Designing a minibinder for a halobacterial NUDIX hydrolase

The target is a NUDIX hydrolase from Halobacteria.

Target sequence: MTETPLRATVSLRGIIFGPEGSVLVVERTSDGGWELPGGRLDAHEDCIDGLKREIREETGLDPVVSEPVHSLSWRNDSDNGRFAVYYRCHSTDRTVSLSDEHTDCEWVTTQTARDRLSEPQETGVDRAAEQTASSLEATRSVAPE

Starting binder sequence: SYHLSDKEIEGMNLNELIRALEKLHEIRLAQGKSSVDQDKLFNQLLAQLVKVMVEMEKKEKAQ

Predicted starting complex, target first:
């Protein structure tokens, strides 16, 4: 009898904007699919520290992680909770050094990111782009209006 | 404003944590932005959710 424990899974992804407002997407080695950088949070790991670690390991970047912009919850067949969270991130450095997990990367417009990604990451990009406009206004202005 | 104390969060079960995270997300969508306090609360709830999921897994293995 195989003992496969139920995994508690919280998945964190970064929608990483560069200086020009483009978004980083990466291509998985395993299947050639495109995704946002990130991964599973380890037990006892702080959410922000965990996301930063995953991003650094996968891309060599050290972005500022900002607010969560999208989340998705569901229950699997065993009625266990699964949760995915998408954080808006900012990087002043565009130079990526990929790990073996990814074969390619590209800084793209939000529209191109949407076309290349699949659900639910597409929705995350949309929401980050909408809130990035508001956040950039807040950064340039103390009182957004 | 939506507020939960540390003790309230520590006492939440899986369903309550998921609902609270969903509520914060809905508030964020409705406002088009979030505050530092809302982001902090979201991250606190998320950390507690991870704790609860891990504890549920341990209890299943112990049975």
């Amino acid at each position: 009898m195989t003992e496969t424990p139920l995994r508690a899974t919280v998945s964190l992804r970064g929608i990483i904007f560069g200086p020009e407002g483009s978004v980083l997407v990466v291509e998985r080695t395993s299947d050639g699919g495109w995704e946002l950088p990130g991964g599973r949070l380890d037990a006892h790991e702080d959410c922000i520290d965990g996301l930063k670690r995953e991003i650094r390991e996968e891309t060599g970047l050290d972005p500022v992680v900002s607010e969560p912009v999208h989340s998705l919850s569901w229950r699997n067949d065993s009625d266990n909770g699964r949760f995915a969270v998408y954080y808006r991130c900012h990087s002043t450095d565009r130079t990526v050094s990929l790990s073996d997990e990814h074969t390619d990367c590209e800084w793209v417009t939000t529209q191109t990111a949407r076309d290349r990604l699949s659900e639910p990451q597409e929705t995350g990009v949309d929401r980050a782009a909408e809130q990035t406009a508001s956040s950039l206004e807040a950064t340039r202005s103390v009182a957004p209006e | 404003s939506y507020h939960l104390s540390d003790k309230e969060i520590e006492g939440m079960n899986l369903n309550e944590l998921i609902r609270a995270l969903e509520k914060l997300h809905e508030i964020r969508l409705a406002q088009g932005k979030s505050s530092v306090d809302q982001d902090k609360l979201f991250n606190q709830l998320l950390a507690q959710l991870v704790k609860v999921m891990v504890e549920m897994e341990k209890k299943e293995k112990a049975q």

All structures and changes in binding described here come from computational prediction, not from laboratory measurement.

What does N to S at position 43, in the binder's helix 3, do to the starting design?

Prediction: The modelled interface deteriorates, and the starting design remains the current lead. N43 hydrogen-bonds to target Y87. Serine may be too short to reach it, though the mutant cannot be placed reliably on the target.

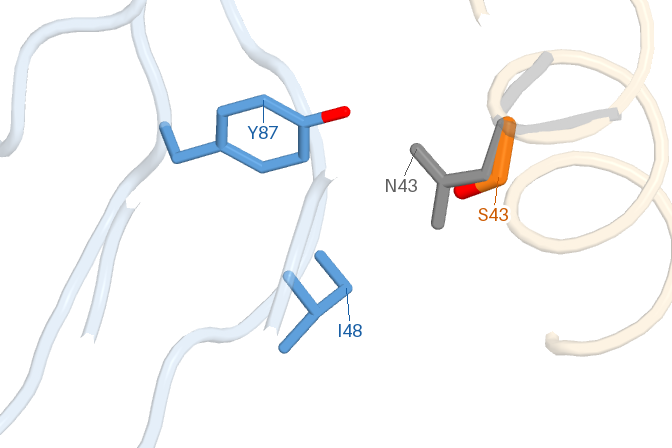
N to S at position 43, overlaid on the earlier pose, with the old side chain gray, the new one orange and target I48 and Y87 blue. Here and below, any dashes link polar atoms that lie close in one sampled model; only those that persist from model to model count as bonds in the text.

How does E to V at position 57, in helix 3, fare?

Prediction: The mutant is expected to be a weaker binder and is dropped. E57 only grazes target L6, R7 and A8, and the mutant's placement is uncertain, so the contacts do not explain the loss.

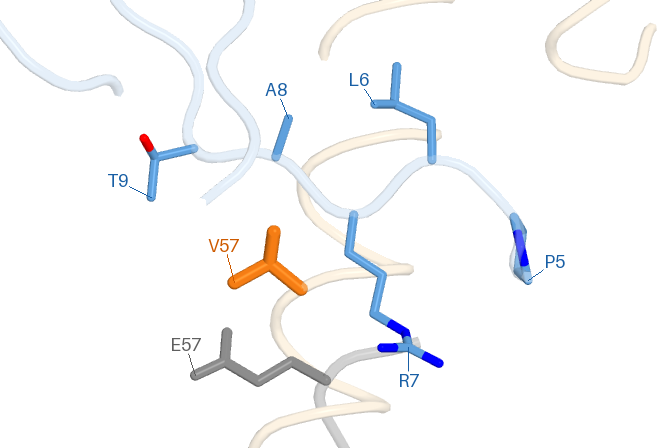
E to V at position 57, with target P5 through T9.

What follows from L to D at position 21, in helix 2, with D to L at position 39, in helix 3?

Prediction: The pair is predicted to impair binding and is discarded. L21 rests against target F83, and D39 against target E67 and P68; the mutant has no dependable binding geometry. A charge beside the aromatic ring may be costly, but neither substitution is tested alone.

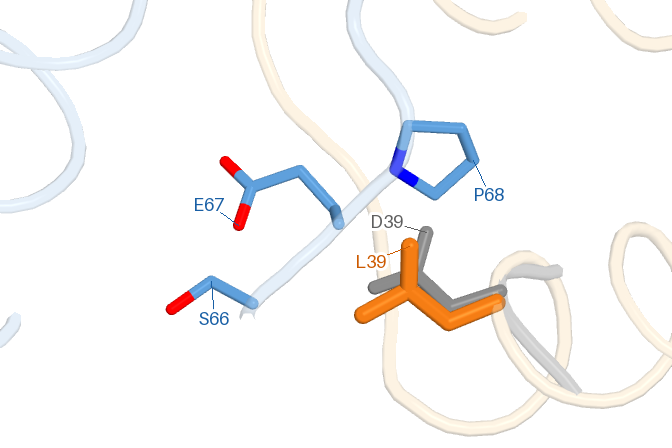
D to L at position 39, overlaid on the earlier pose, with target S66, E67 and P68.

What about L to M at position 21?

Prediction: The modelled interface improves greatly, making this mutant the current lead. Like leucine, methionine lies against target F83. Binder H25 gains contact with target P68 and V69 and a hydrogen bond to the backbone of S71, while binder D39 no longer holds its charge near target E67. The flexible, unbranched methionine may let the helix settle better.

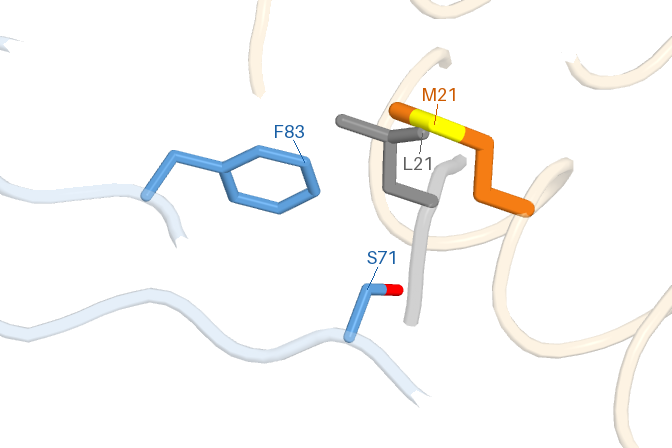
L to M at position 21, with target S71 and F83.

What is the effect of R to T at position 28, in helix 2?

Prediction: A much weaker binder is expected, so arginine stays. R28 forms a salt bridge with target E67, hydrogen-bonds to Q131 and touches V69. Threonine holds no lasting contact, and the binder shifts. Arginine's reach and charge seem to outweigh any repulsion from nearby target R88.

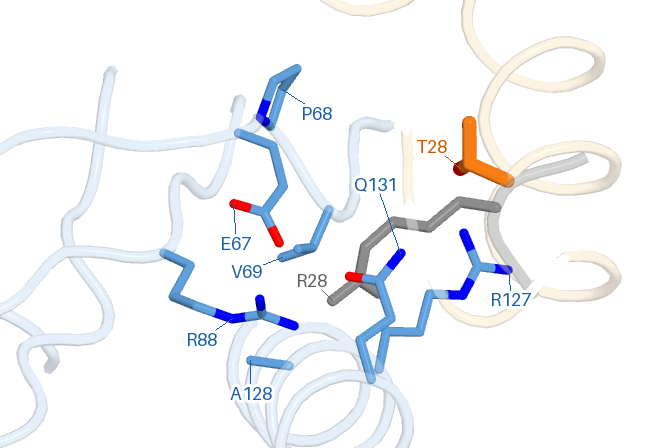
R to T at position 28, with target E67, V69, R88 and Q131.

How does R to E at position 28 fare alongside V to M at position 50, in helix 3?

Prediction: The modelled interface deteriorates sharply, and neither is kept. E28 loses the salt bridge to target E67 and only brushes P68. M50 retains valine's contact with target V10 and adds L41 and A43. Given the threonine result, losing arginine is the likelier cause, although methionine's own effect is unknown.

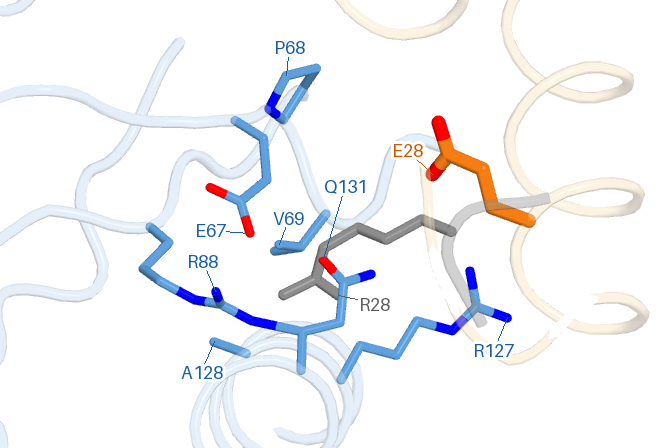
R to E at position 28, with target E67, P68, R88 and Q131.

What happens with D to V at position 39 and L to F at position 49, both in helix 3?

Prediction: Together they are predicted to improve binding, and both enter the current lead. V39 sits against target E67 and P68 as aspartate does, but without a negative charge. F49 keeps the contact with target F83 and also reaches V10. Binder S34 gains hydrogen bonds to target E67, while packing is lost between binder N43 and target Y87 and between binder V50 and target V10. Removing the acid, filling the hydrophobic patch or both could account for the gain.

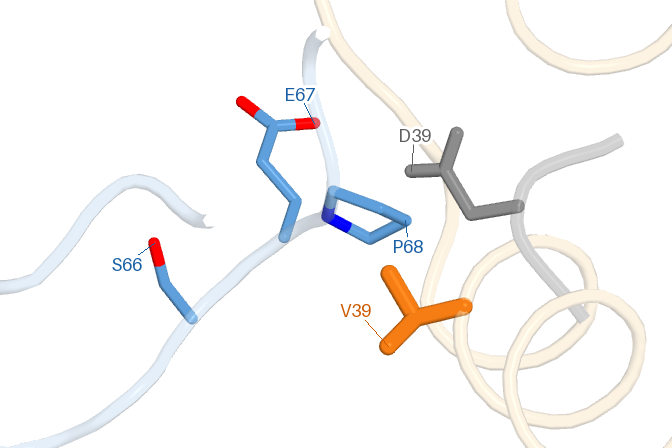
D to V at position 39, with target S66, E67 and P68.

What do R to K at position 19, in helix 2, and K to H at position 33, in the following loop, do?

Prediction: The modelled interface is essentially unchanged, and the current lead stands. Neither residue at position 19 engages the target steadily. H33 skims target E67, as lysine does, and also S135.

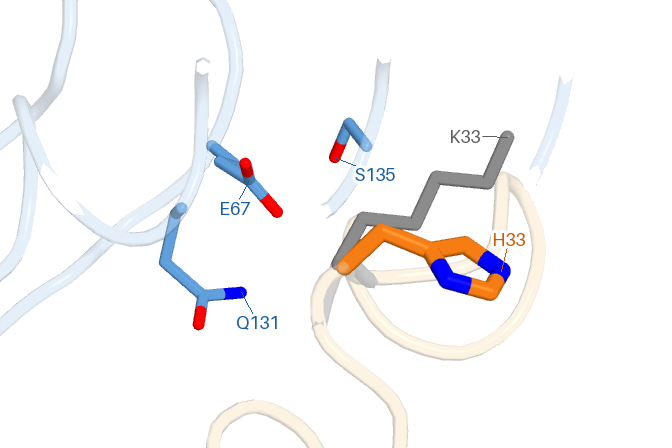
K to H at position 33, with the old binder overlaid on the new pose, beside target E67, Q131 and S135.

What about R to W at position 19 with M to V at position 21?

Prediction: This pair is predicted to impair binding severely and is rejected. Position 19 still has no stable contact. Where methionine rests on target F83, valine only grazes F83 and S71, and binder V50 and V54 lose target A43. The short, branched valine is the likelier cause, though tryptophan may contribute.

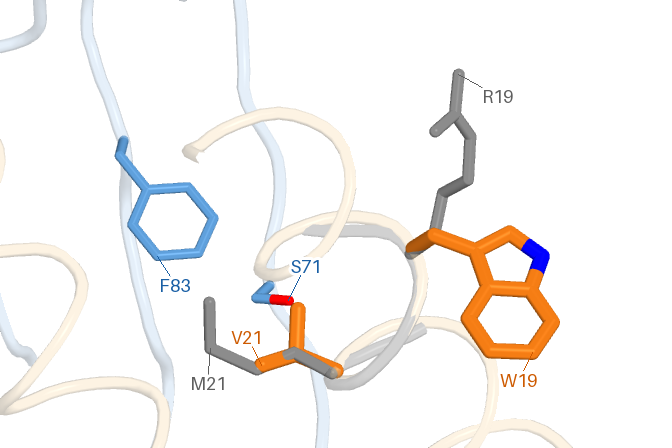
M to V at position 21 and R to W at position 19, with the old binder overlaid on the new pose, beside target S71 and F83.

How do E to Y at position 57 and E to A at position 60, late in helix 3, fare?

Prediction: Binding is expected to stay similar, and neither is adopted. Tyrosine trades a faint contact with target L6 for packing against P5, while position 60 has no steady partner either way. Despite the earlier valine result, glutamate appears dispensable at position 57 in this design.

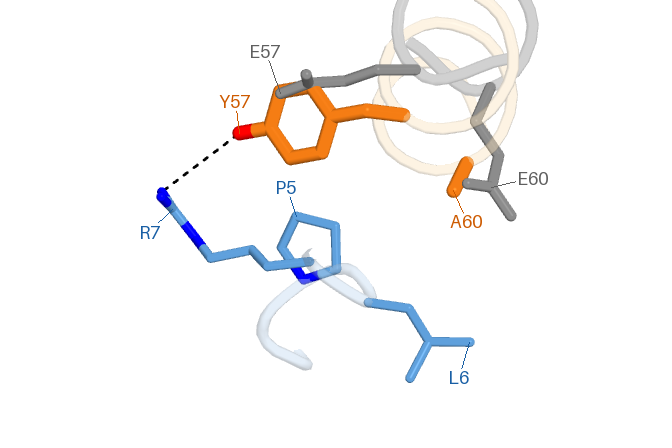
E to Y at position 57 and E to A at position 60, with target P5, L6 and R7.

What comes of R to V at position 19 with A to W at position 47, in helix 3?

Prediction: The modelled interface holds level, so the current lead stays. Position 19 remains unengaged. Alanine scarcely reaches target C47, whereas tryptophan lies against E45 and C47, showing that added contact need not bring a predicted gain.

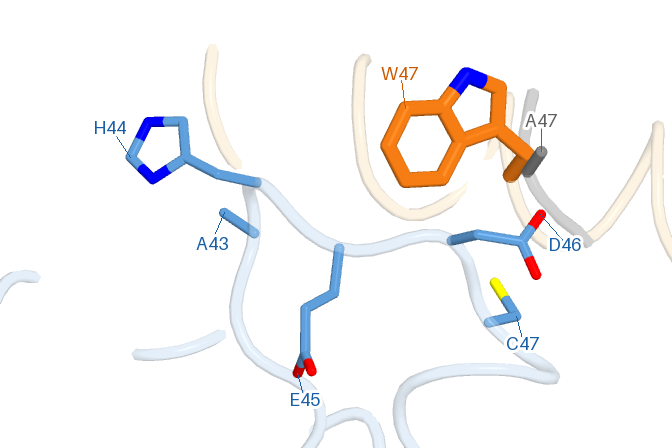
A to W at position 47, with target A43 through C47.

What does E to Y at position 60 do?

Prediction: Little change in binding is predicted, and glutamate is retained. E60 has no steady partner here, while tyrosine leans on target P5. Binder V50 loses target A43, which may offset any benefit.

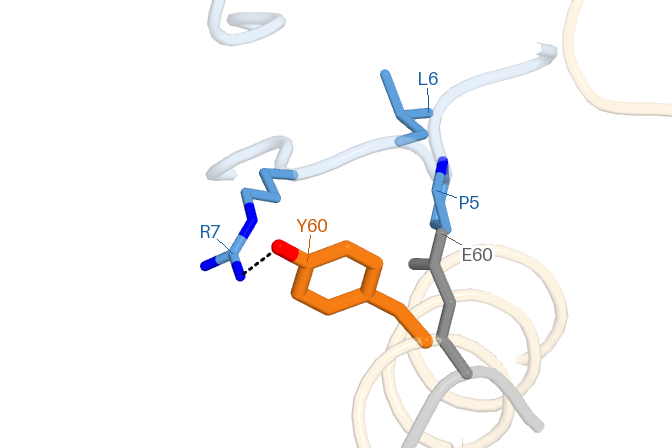
E to Y at position 60, with target P5, L6 and R7.

What is the effect of L to S at position 14, at the start of helix 2?

Prediction: The mutant is expected to be a stronger binder and becomes the current lead. Leucine makes no lasting contact, but serine hydrogen-bonds to the backbone of target L6. Binder N13 and N15 now meet target P5, and N15 bonds to the backbone of target T4. A small polar side chain may let this target loop draw closer.

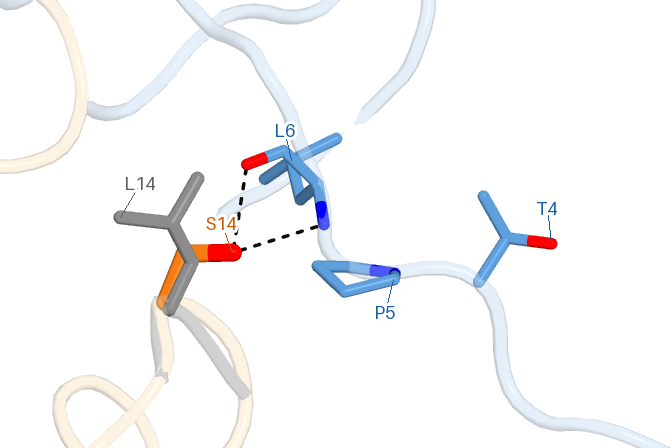
L to S at position 14, with target T4, P5 and L6.

How does H to I at position 25, in helix 2, fare?

Prediction: Predicted binding is about the same, and histidine stays. Isoleucine preserves the contacts with target P68, V69 and H70 but gives up the hydrogen bonds to S71. Filling this space may matter more than those bonds.

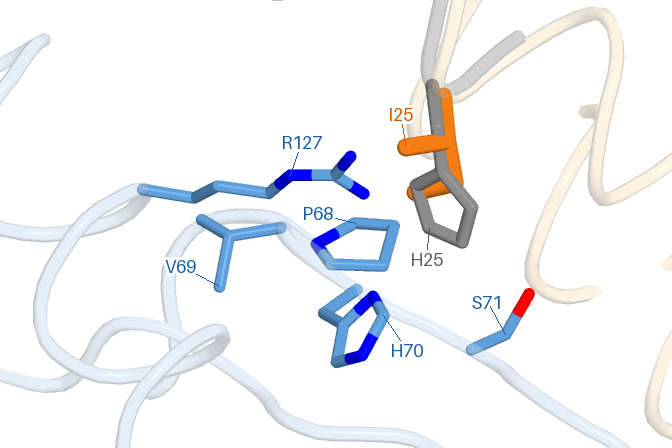
H to I at position 25, with target P68 through S71 and R127.

What about K to Y at loop position 33?

Prediction: The modelled interface is no better or worse, so lysine remains. Tyrosine exchanges a glancing contact with target E67 for packing against A143, near the target's C terminus, which seems to offer little.

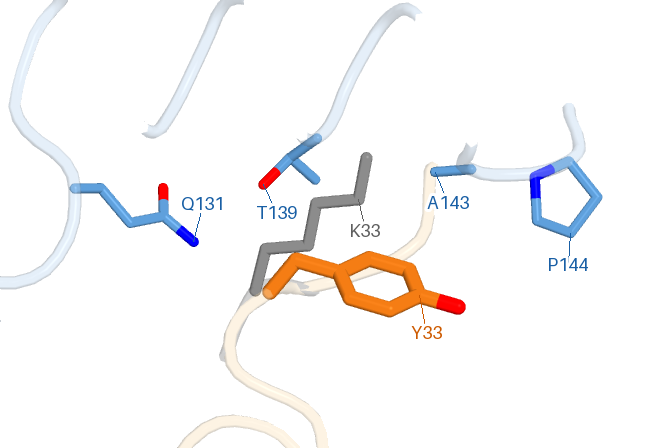
K to Y at position 33, with the old binder overlaid on the new pose, beside target T139, A143 and P144.

What follows from N to D at position 15, in helix 2, with V to P at position 36, in helix 3?

Prediction: Comparable binding is expected, and neither is carried forward. D15 keeps asparagine's contact with target P5 and its bond to the L6 backbone, but loses the bonds to E3 and T4. Position 36 has no stable contact either way, and proline may be tolerated because it falls near the helix's start.

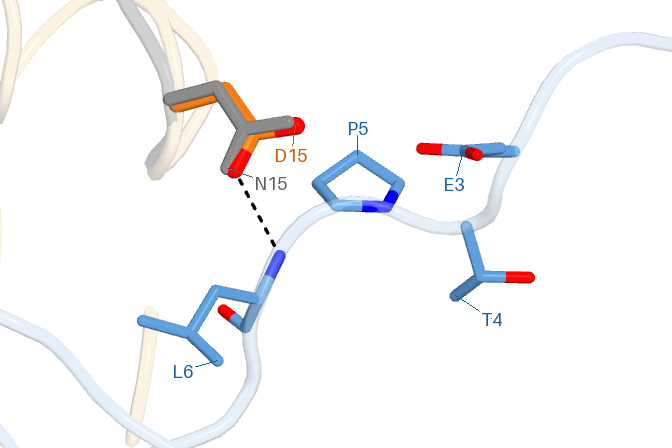
N to D at position 15, with target E3 through L6.

What happens with N to I at position 15 and E to W at position 60?

Prediction: The pair is predicted to be roughly neutral, leaving the current lead in place. I15 touches target E3 and P5 without asparagine's hydrogen bonds. In the current lead, E60 forms a salt bridge with target R7; tryptophan lies against R7 instead. Nonpolar contact may compensate for the lost polar interactions.

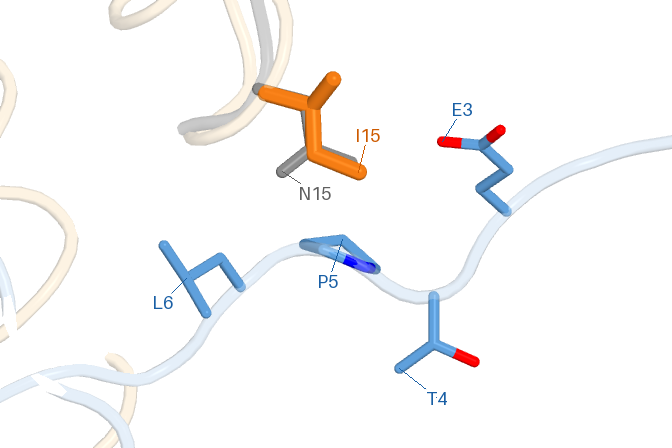
N to I at position 15, with target E3 through L6.

What does M to Q at position 53, in helix 3, do?

Prediction: Expected binding hardly changes, and methionine is kept. Both side chains lie along target R7 and A8, and glutamine adds hydrogen bonds to the backbone of L6 and A8. These may only repay the cost of taking its amide out of water.

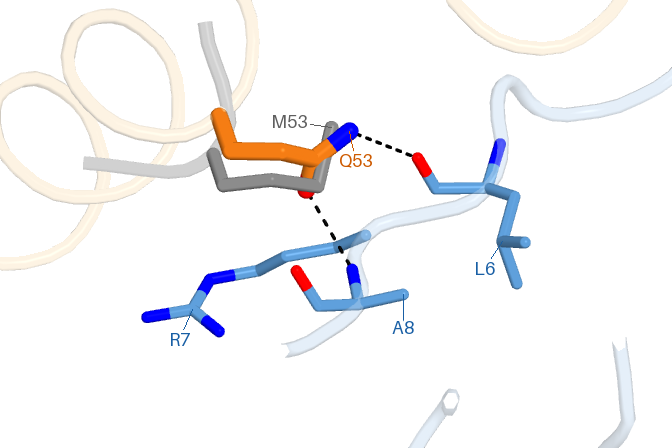
M to Q at position 53, with target L6, R7 and A8.

How does G to R at position 32, in the loop after helix 2, fare?

Prediction: The modelled interface is about as good as before, and glycine stays. Glycine has no steady contact, and arginine only brushes target E130 and Q131, probably too lightly to matter.

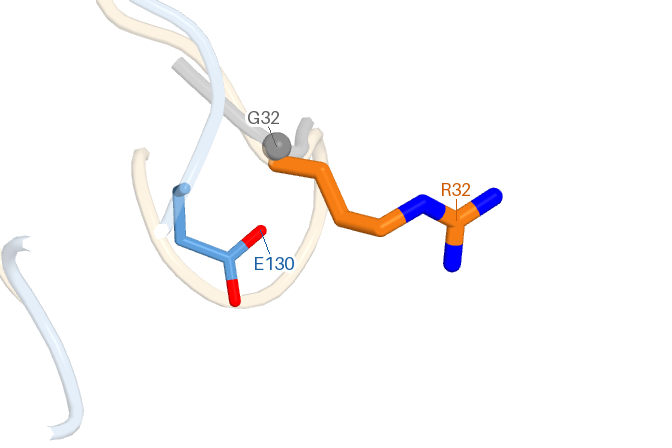
G to R at position 32, with the old binder overlaid on the new pose, beside target E130.

The best design overall carries L to S at position 14, L to M at position 21, D to V at position 39 and L to F at position 49. It is expected to be a much stronger binder than the starting design, and its interface is modelled with confidence.

Final binder sequence: SYHLSDKEIEGMNSNELIRAMEKLHEIRLAQGKSSVDQVKLFNQLLAQFVKVMVEMEKKEKAQ

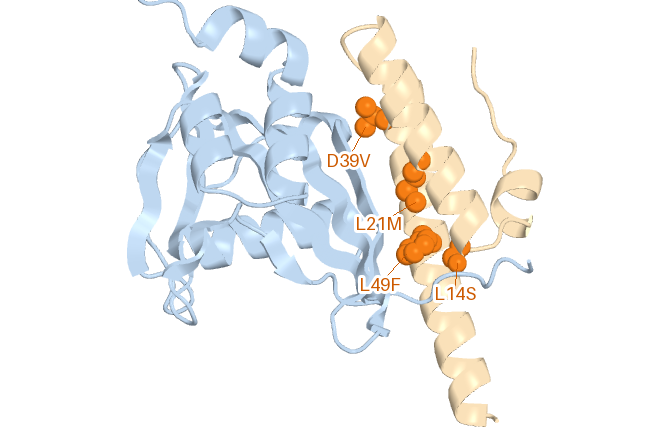
The final complex, with the target pale blue, the binder pale orange and the side chains that differ from the start as orange spheres.

Against this target, the predictions favor a hydrophobic center, with binder I18, M21, F42, L46 and F49 covering the surface around target V10, F83 and V85. Methionine is the best residue tried at position 21, and phenylalanine at 49 is favored jointly with an uncharged valine at 39, beside target E67.

Around that center, they favor a long, positive arginine at binder position 28 to pair with target E67, asparagine at 43 to bond with target Y87, and a small, polar serine at 14 to meet the backbone of target L6. Binder position 25 accepts histidine or isoleucine, and 53 accepts methionine or glutamine. Bulky residues at 32, 33, 47 and 60 bring no predicted gain in the mutants tried.

The predictions argue against threonine at binder position 28, serine at 43 and valine at 57. Glutamate at 28 and aspartate or valine at 21 also look best avoided, although that evidence comes only from paired substitutions.